Side-chain swaps in a nanobody designed against Tubby C 2

Target, Tubby C 2 from Peptoniphilaceae (possibly a single domain of the protein): MKTLYAKQKVFKLEDHYPITDGDEQAVYQVDQNLKIFGYEVHVSHADGTPAFVVTQELMHFLPTFHVDFENGERMTIKSRISFLKKKIDVEYSDSNLLITGDVWDWDFAIQEGEREVASVTRKFLTWGDTFTLEIFDDDYSDVAVAAMIVIDRLLDIEESAN

Starting nanobody, numbered sequentially along the chain: QVQLQESGGGLVQAGGSLRLSCAASGSILSDNSAGWYRQAPGKQREFVAISRNGKTYYAGSVKGRFTISRDNAKNTVYLQMNSLEPEDTAVYYCNVYAEYRFYWGQGTQVTVSA

The site on the target comprised strand residues, including Asp31, Glu40, His42, Phe52, Val53, Thr55, Asp68 and Phe69, and loop residues, including Asp15, Gln32, Asn33, Gly48, Thr49, Pro50 and Glu70. The nanobody's CDR2 faced the region around target Asp31 and His42, its CDR3 lay near target Val53, and its framework met the loop containing target Pro50. All structures and binding outcomes described here came from computation, and none was measured. Each mutant was built on, and compared with, the best design up to that point, called the working design.

The first mutant changed aspartate 31 to asparagine in the binder's CDR1, where the aspartate had made no lasting contact with the target. The swap was expected to hurt and was dropped. The asparagine only grazed target Ile36. Binder Phe47 gained a contact with target Asp47, but binder Lys55 lost its salt bridge to target Asp15, and binder Trp104 left target Pro50. These distant changes suggested a small shift of the whole nanobody.

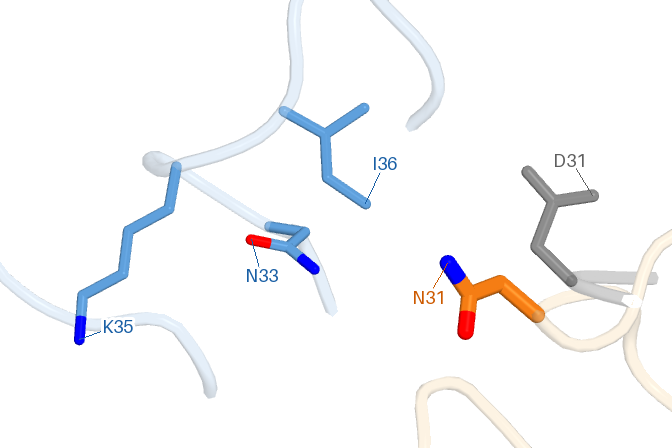
Binder aspartate 31 to asparagine near target Asn33, Lys35 and Ile36, with the old side chain gray, the new one orange and target residues blue. The close-ups each come from a single predicted structure, whose polar contacts are dashed; the description keeps to bonds found in a majority of the models.

The next mutant combined asparagine 53 to tyrosine in CDR2 with tyrosine 97 to asparagine in CDR3. The asparagine had touched target Asn33, while the tyrosine had rested against target His42 and Val53 and hydrogen-bonded to Asp68. The predicted effect was strongly negative, and the pair was rejected. The model could not place this mutant reliably. Losing the ring at 97 or crowding position 53 could each have been responsible.

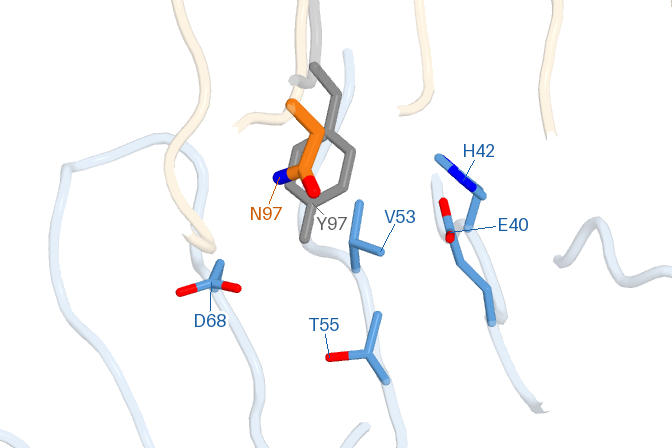
Binder tyrosine 97 to asparagine, with target Glu40, His42, Val53, Thr55 and Asp68.

Arginine 52 to tryptophan replaced a CDR2 residue that had lain against target His42 and formed a salt bridge with target Asp31. By the model, this mutant was much less likely to bind, so the arginine stayed. The tryptophan touched target Asp31, Gln32, Asn33 and His42 and hydrogen-bonded to the histidine. Broader contact apparently could not replace a positive charge paired with the aspartate.

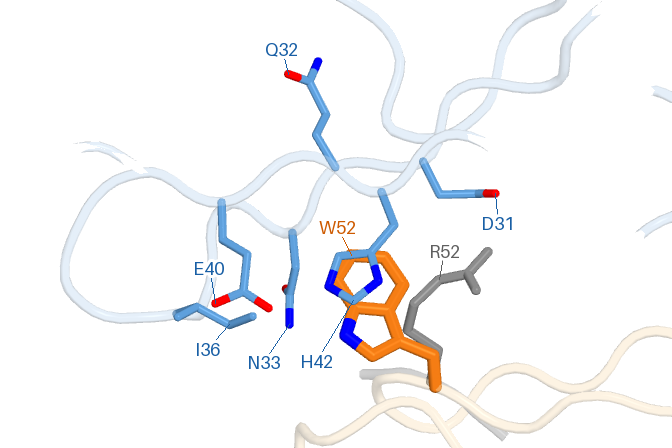
Binder arginine 52 to tryptophan, with target Asp31, Gln32, Asn33, Glu40 and His42.

Also in CDR2, tyrosine 57 to asparagine removed a ring that had only brushed target His16 and Asp31. The predicted effect was positive, and this mutant became the working design. The asparagine had no persistent partner on the target, so direct contacts did not explain the gain. A smaller residue at the rim may have let the loop settle more easily.

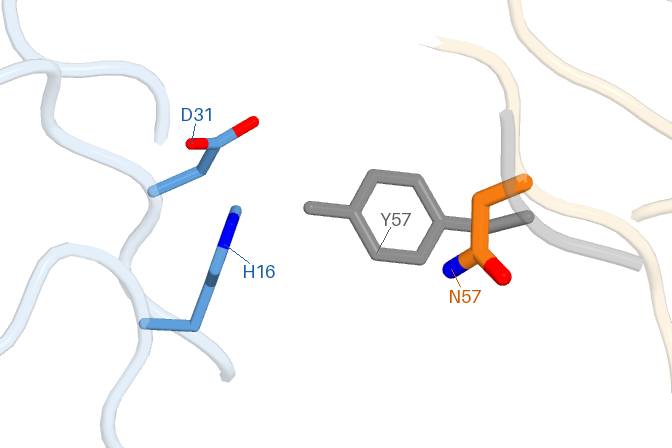
Binder tyrosine 57 to asparagine, with target His16 and Asp31.

Phenylalanine 102 to methionine altered a CDR3 residue that had nestled among target Pro50, Phe52, Val53, Phe69 and Glu70. The swap was expected to hurt badly and was not kept. Methionine still reached target Pro50, Phe52 and Glu70 but missed Val53 and Phe69. New contacts from binder Tyr97 to target Glu40 and Thr55, and from binder Tyr100 to target Thr55, did not compensate. A broad, rigid ring probably filled this largely hydrophobic patch better than a flexible chain.

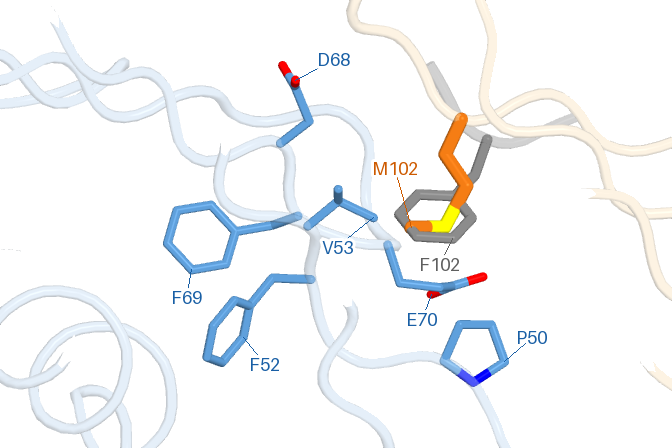
Binder phenylalanine 102 to methionine, with target Pro50, Phe52, Val53, Phe69 and Glu70.

Asparagine 53 to lysine was then paired with tyrosine 100 to valine. In the working design, binder Asn53 had no stable target contact, and binder Tyr100, in CDR3, skimmed target Thr55, Asp68 and Arg74. The model made this mutant far less likely to bind, and it was set aside. The lysine came near target Ile36 and Glu40 without forming a salt bridge, and the valine lightly touched target Asp68 and Arg74. Such faint contacts neither explained the loss nor showed which swap caused it.

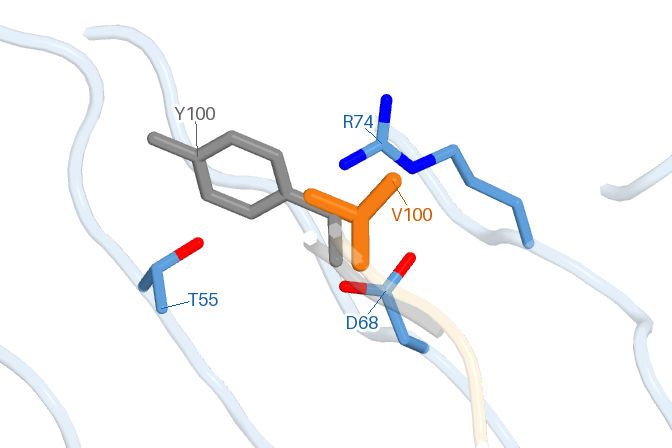
Binder tyrosine 100 to valine, with target Thr55, Asp68 and Arg74.

Another mutant joined serine 33 to glutamine, in CDR1, with arginine 52 to glutamine. The serine had just reached target His42, and the arginine had held its contact with that histidine and its salt bridge to target Asp31. Together the swaps had a large negative predicted effect and were discarded. Both glutamines touched and hydrogen-bonded to target His42, but the salt bridge was gone. Losing that charge pair was a plausible cause, as with tryptophan, although added bulk at 33 may also have mattered.

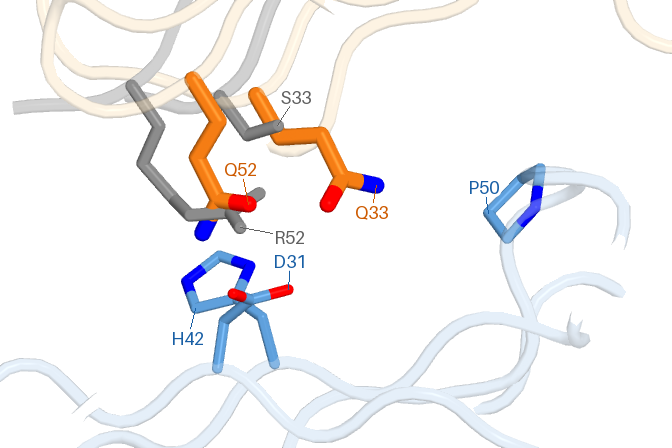
Binder serine 33 to glutamine and arginine 52 to glutamine, with target Asp31, His42 and Pro50.

Asparagine 53 to leucine was tested alone, again replacing a residue with no steady partner. This swap was expected to help, and it entered the working design. The leucine settled against target Gln32, Glu40 and His42, and there was a backbone hydrogen bond with target Asn33, although binder Tyr97 lost contact with target His42. Polar residues also present carbon-rich surfaces, and the leucine likely gained by covering these.

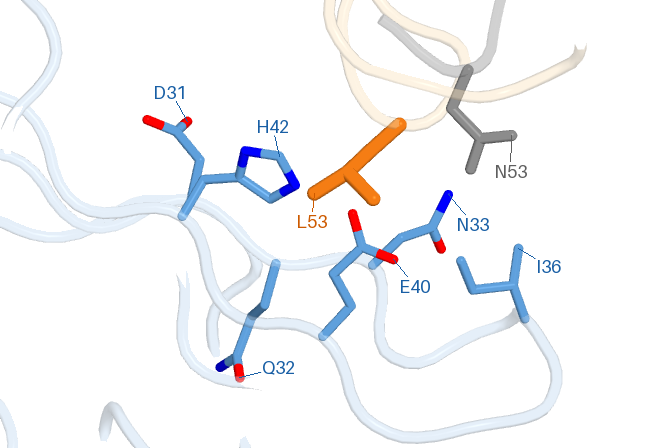
Binder asparagine 53 to leucine, with target Asp31, Gln32, Asn33, Glu40 and His42.

Lysine 55 to arginine retained the charge of a CDR2 residue that had formed a salt bridge with target Asp15. The predicted effect was neutral, and the lysine remained. The arginine bridged to both target Asp15 and Asp31 and hydrogen-bonded to the backbone of target Gln32, while binder Leu53 gained contact with target Asp31. The extra polar bonds may have done little more than repay the cost of displacing water.

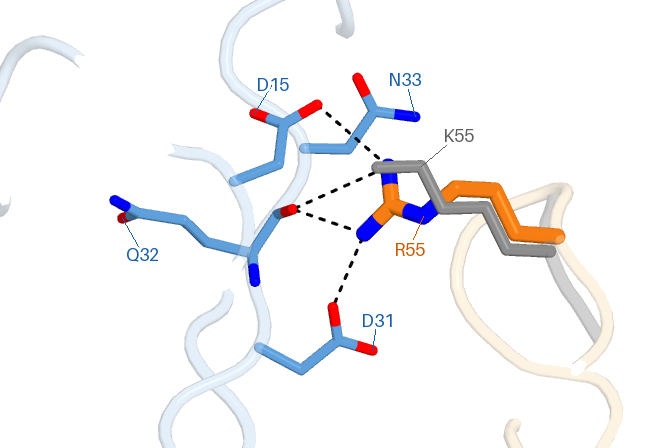
Binder lysine 55 to arginine, with target Asp15, Asp31, Gln32 and Asn33.

Tyrosine 97 to serine took away a side chain that had leaned on target Val53 and Asp68 and hydrogen-bonded to the aspartate. Binding became much less likely, by the model, and the tyrosine was retained. No dependable arrangement of the complex emerged. Serine kept a hydroxyl but was presumably too short to cover the surface beneath the ring.

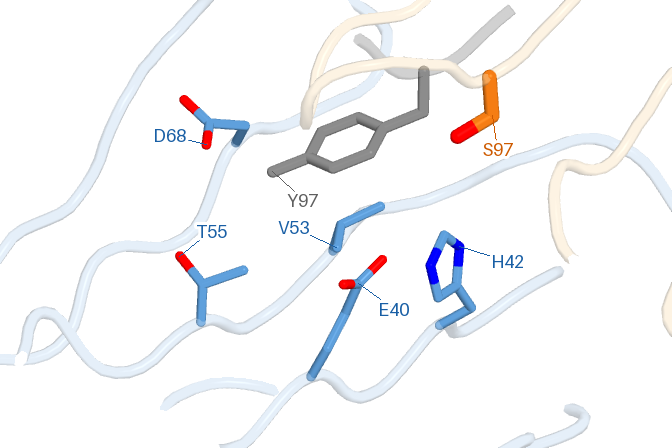
Binder tyrosine 97 to serine, with target Glu40, His42, Val53, Thr55 and Asp68.

In CDR1, aspartate 31 to leucine was combined with asparagine 32 to arginine. Neither original residue had been in sustained contact with the target. The resulting mutant was more likely to bind, by the model, and both swaps were carried forward. The arginine formed a salt bridge with target Glu40, the new leucine stayed free of the target, and binder Leu53 picked up target Asp31. The charge pair offered a reasonable explanation on this acidic surface, but neither swap was tested alone.

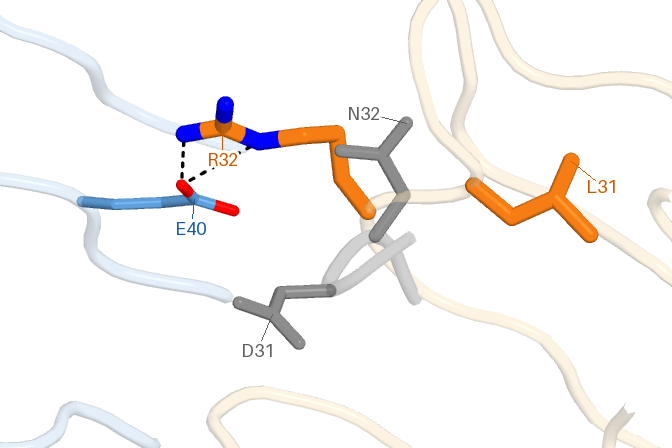
Binder aspartate 31 to leucine and asparagine 32 to arginine, with target Glu40.

Serine 33 to isoleucine enlarged the neighboring residue, which had made only glancing contact with target His42. The predicted effect was sharply negative, and the swap was abandoned. The isoleucine pressed against the histidine. Since glutamine here had also added contact in a mutant that fared poorly, the position seemed to have room only for a small side chain.

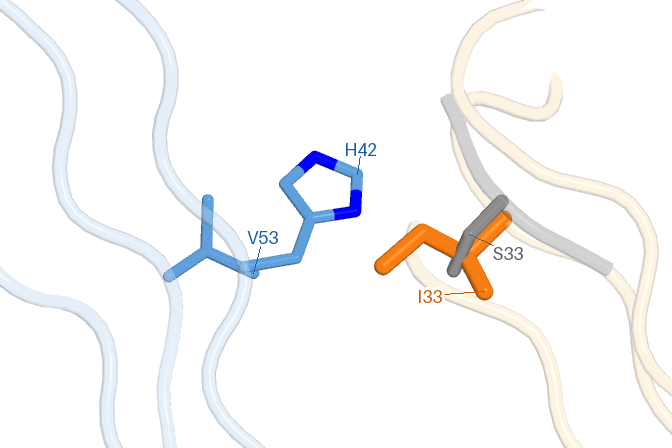
Binder serine 33 to isoleucine, with target His42 and Val53.

Leucine 53 to glycine removed a residue that had touched target Asp31, Gln32, Glu40 and His42 and shared a backbone hydrogen bond with Asn33. This was expected to hurt, so the leucine stayed. Glycine held no lasting contact, and even the backbone bond disappeared. The leucine side chain probably both covered the target surface and steadied the loop.

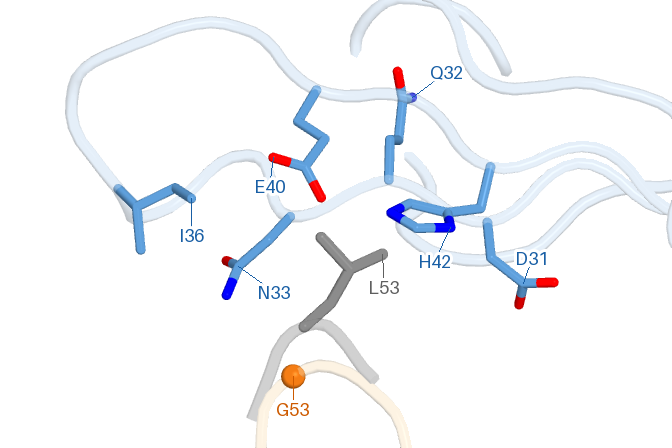
Binder leucine 53 to glycine, with target Asp31, Gln32, Asn33, Glu40 and His42.

Lysine 55 to tyrosine put a neutral ring in place of the salt-bridge partner of target Asp15. The mutant was about as likely to bind as the working design, by the model, and was not adopted. The tyrosine hydrogen-bonded to target Asp15 and lay against it, His16 and Asn33. With lysine, arginine and tyrosine faring alike, a long side chain able to bond to the aspartate appeared sufficient, charged or not.

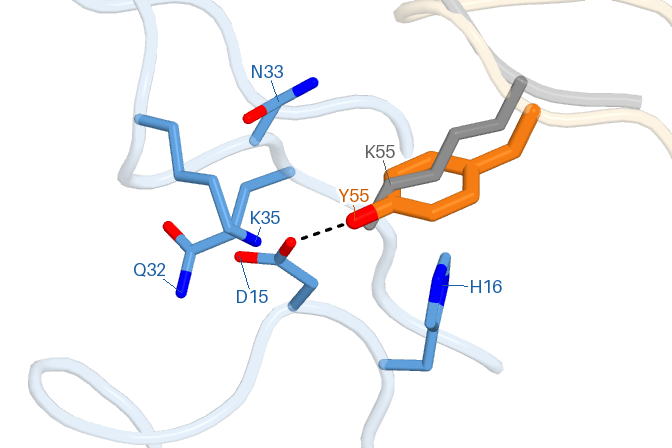
Binder lysine 55 to tyrosine, with target Asp15, His16, Gln32 and Asn33.

Tyrosine 97 to isoleucine substituted a branched hydrophobic chain for the ring that had contacted target Val53 and Asp68. The predicted effect was negative, though milder than with serine, and the working design stood. The isoleucine hardly reached target His42 and Val53 and had lost Asp68, while binder Lys55 gained contact with target Asn33. Hydrophobicity evidently did not suffice without the reach of the ring.

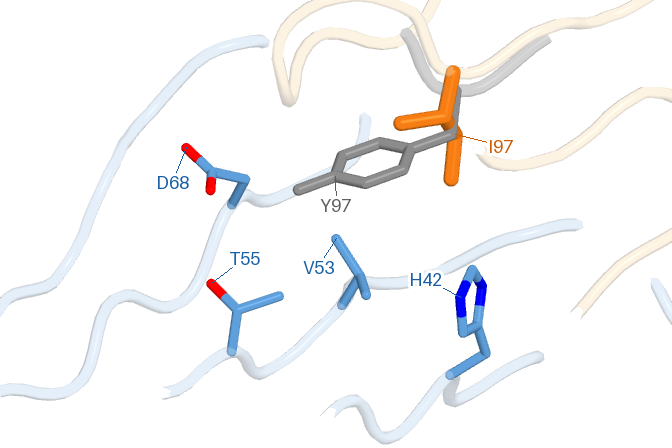
Binder tyrosine 97 to isoleucine, with target His42, Val53, Thr55 and Asp68.

Tyrosine 97 to phenylalanine deleted only the hydroxyl that had bonded to target Asp68. The swap was expected to make little difference, and tyrosine was kept. Phenylalanine still rested on target Val53 and Asp68, without the hydrogen bond. Taken with the serine and isoleucine mutants, this pointed to the aromatic ring as the important feature.

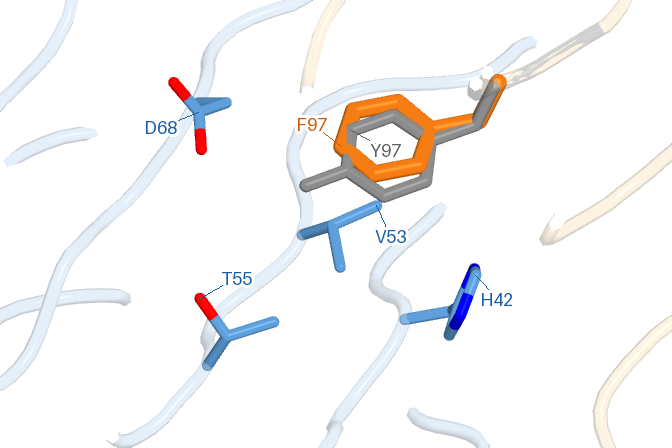
Binder tyrosine 97 to phenylalanine, with target His42, Val53, Thr55 and Asp68.

Tyrosine 100 to phenylalanine was made together with phenylalanine 102 to valine. The tyrosine had lightly met target Thr55, Asp68 and Arg74, and the phenylalanine had filled the patch around target Pro50, Phe52, Val53 and Phe69. The pair was expected to hurt severely and was rejected. The model found no trustworthy placement for the nanobody. Shrinking residue 102 was the likelier cause, given the methionine result, but the swaps were not separated.

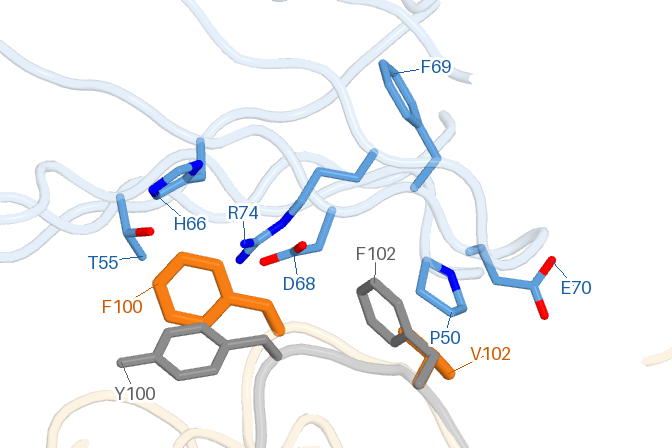
Binder tyrosine 100 to phenylalanine and phenylalanine 102 to valine, overlaid on the working design's pose, with target Pro50, Thr55, Asp68, Phe69, Glu70 and Arg74.

The best design overall carried aspartate 31 to leucine, asparagine 32 to arginine, asparagine 53 to leucine and tyrosine 57 to asparagine. By the model, it was far more likely to bind than the starting nanobody, and its interface was predicted with confidence.

Final nanobody: QVQLQESGGGLVQAGGSLRLSCAASGSILSLRSAGWYRQAPGKQREFVAISRLGKTNYAGSVKGRFTISRDNAKNTVYLQMNSLEPEDTAVYYCNVYAEYRFYWGQGTQVTVSA

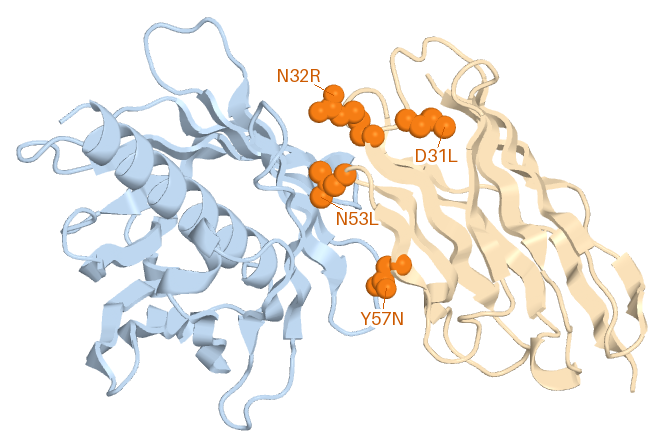
The final complex, with the target pale blue, the binder pale orange and side chains that differ from the start shown as orange spheres.

The predictions favored aromatic rings in the binder's CDR3: phenylalanine at 102 for the hydrophobic patch around target Phe52 and Phe69, and tyrosine or phenylalanine at 97 over target Val53 and Asp68. In CDR2 they favored arginine at 52, paired with target Asp31, and leucine at 53, covering target Gln32, Glu40 and His42. Arginine at binder position 32, paired with target Glu40, was favored in combination with leucine at 31. Binder position 55 tolerated several long partners for target Asp15, and asparagine was preferred to tyrosine at 57. The framework residues Tyr37, Phe47 and Trp104, which were never varied, completed the interface along target Gly48, Thr49, Pro50 and Glu70. The swaps to avoid, by the model, were those that removed the ring at binder position 97 or 102, neutralized 52, enlarged 33 or stripped the side chain from 53, even where the replacement made new contacts.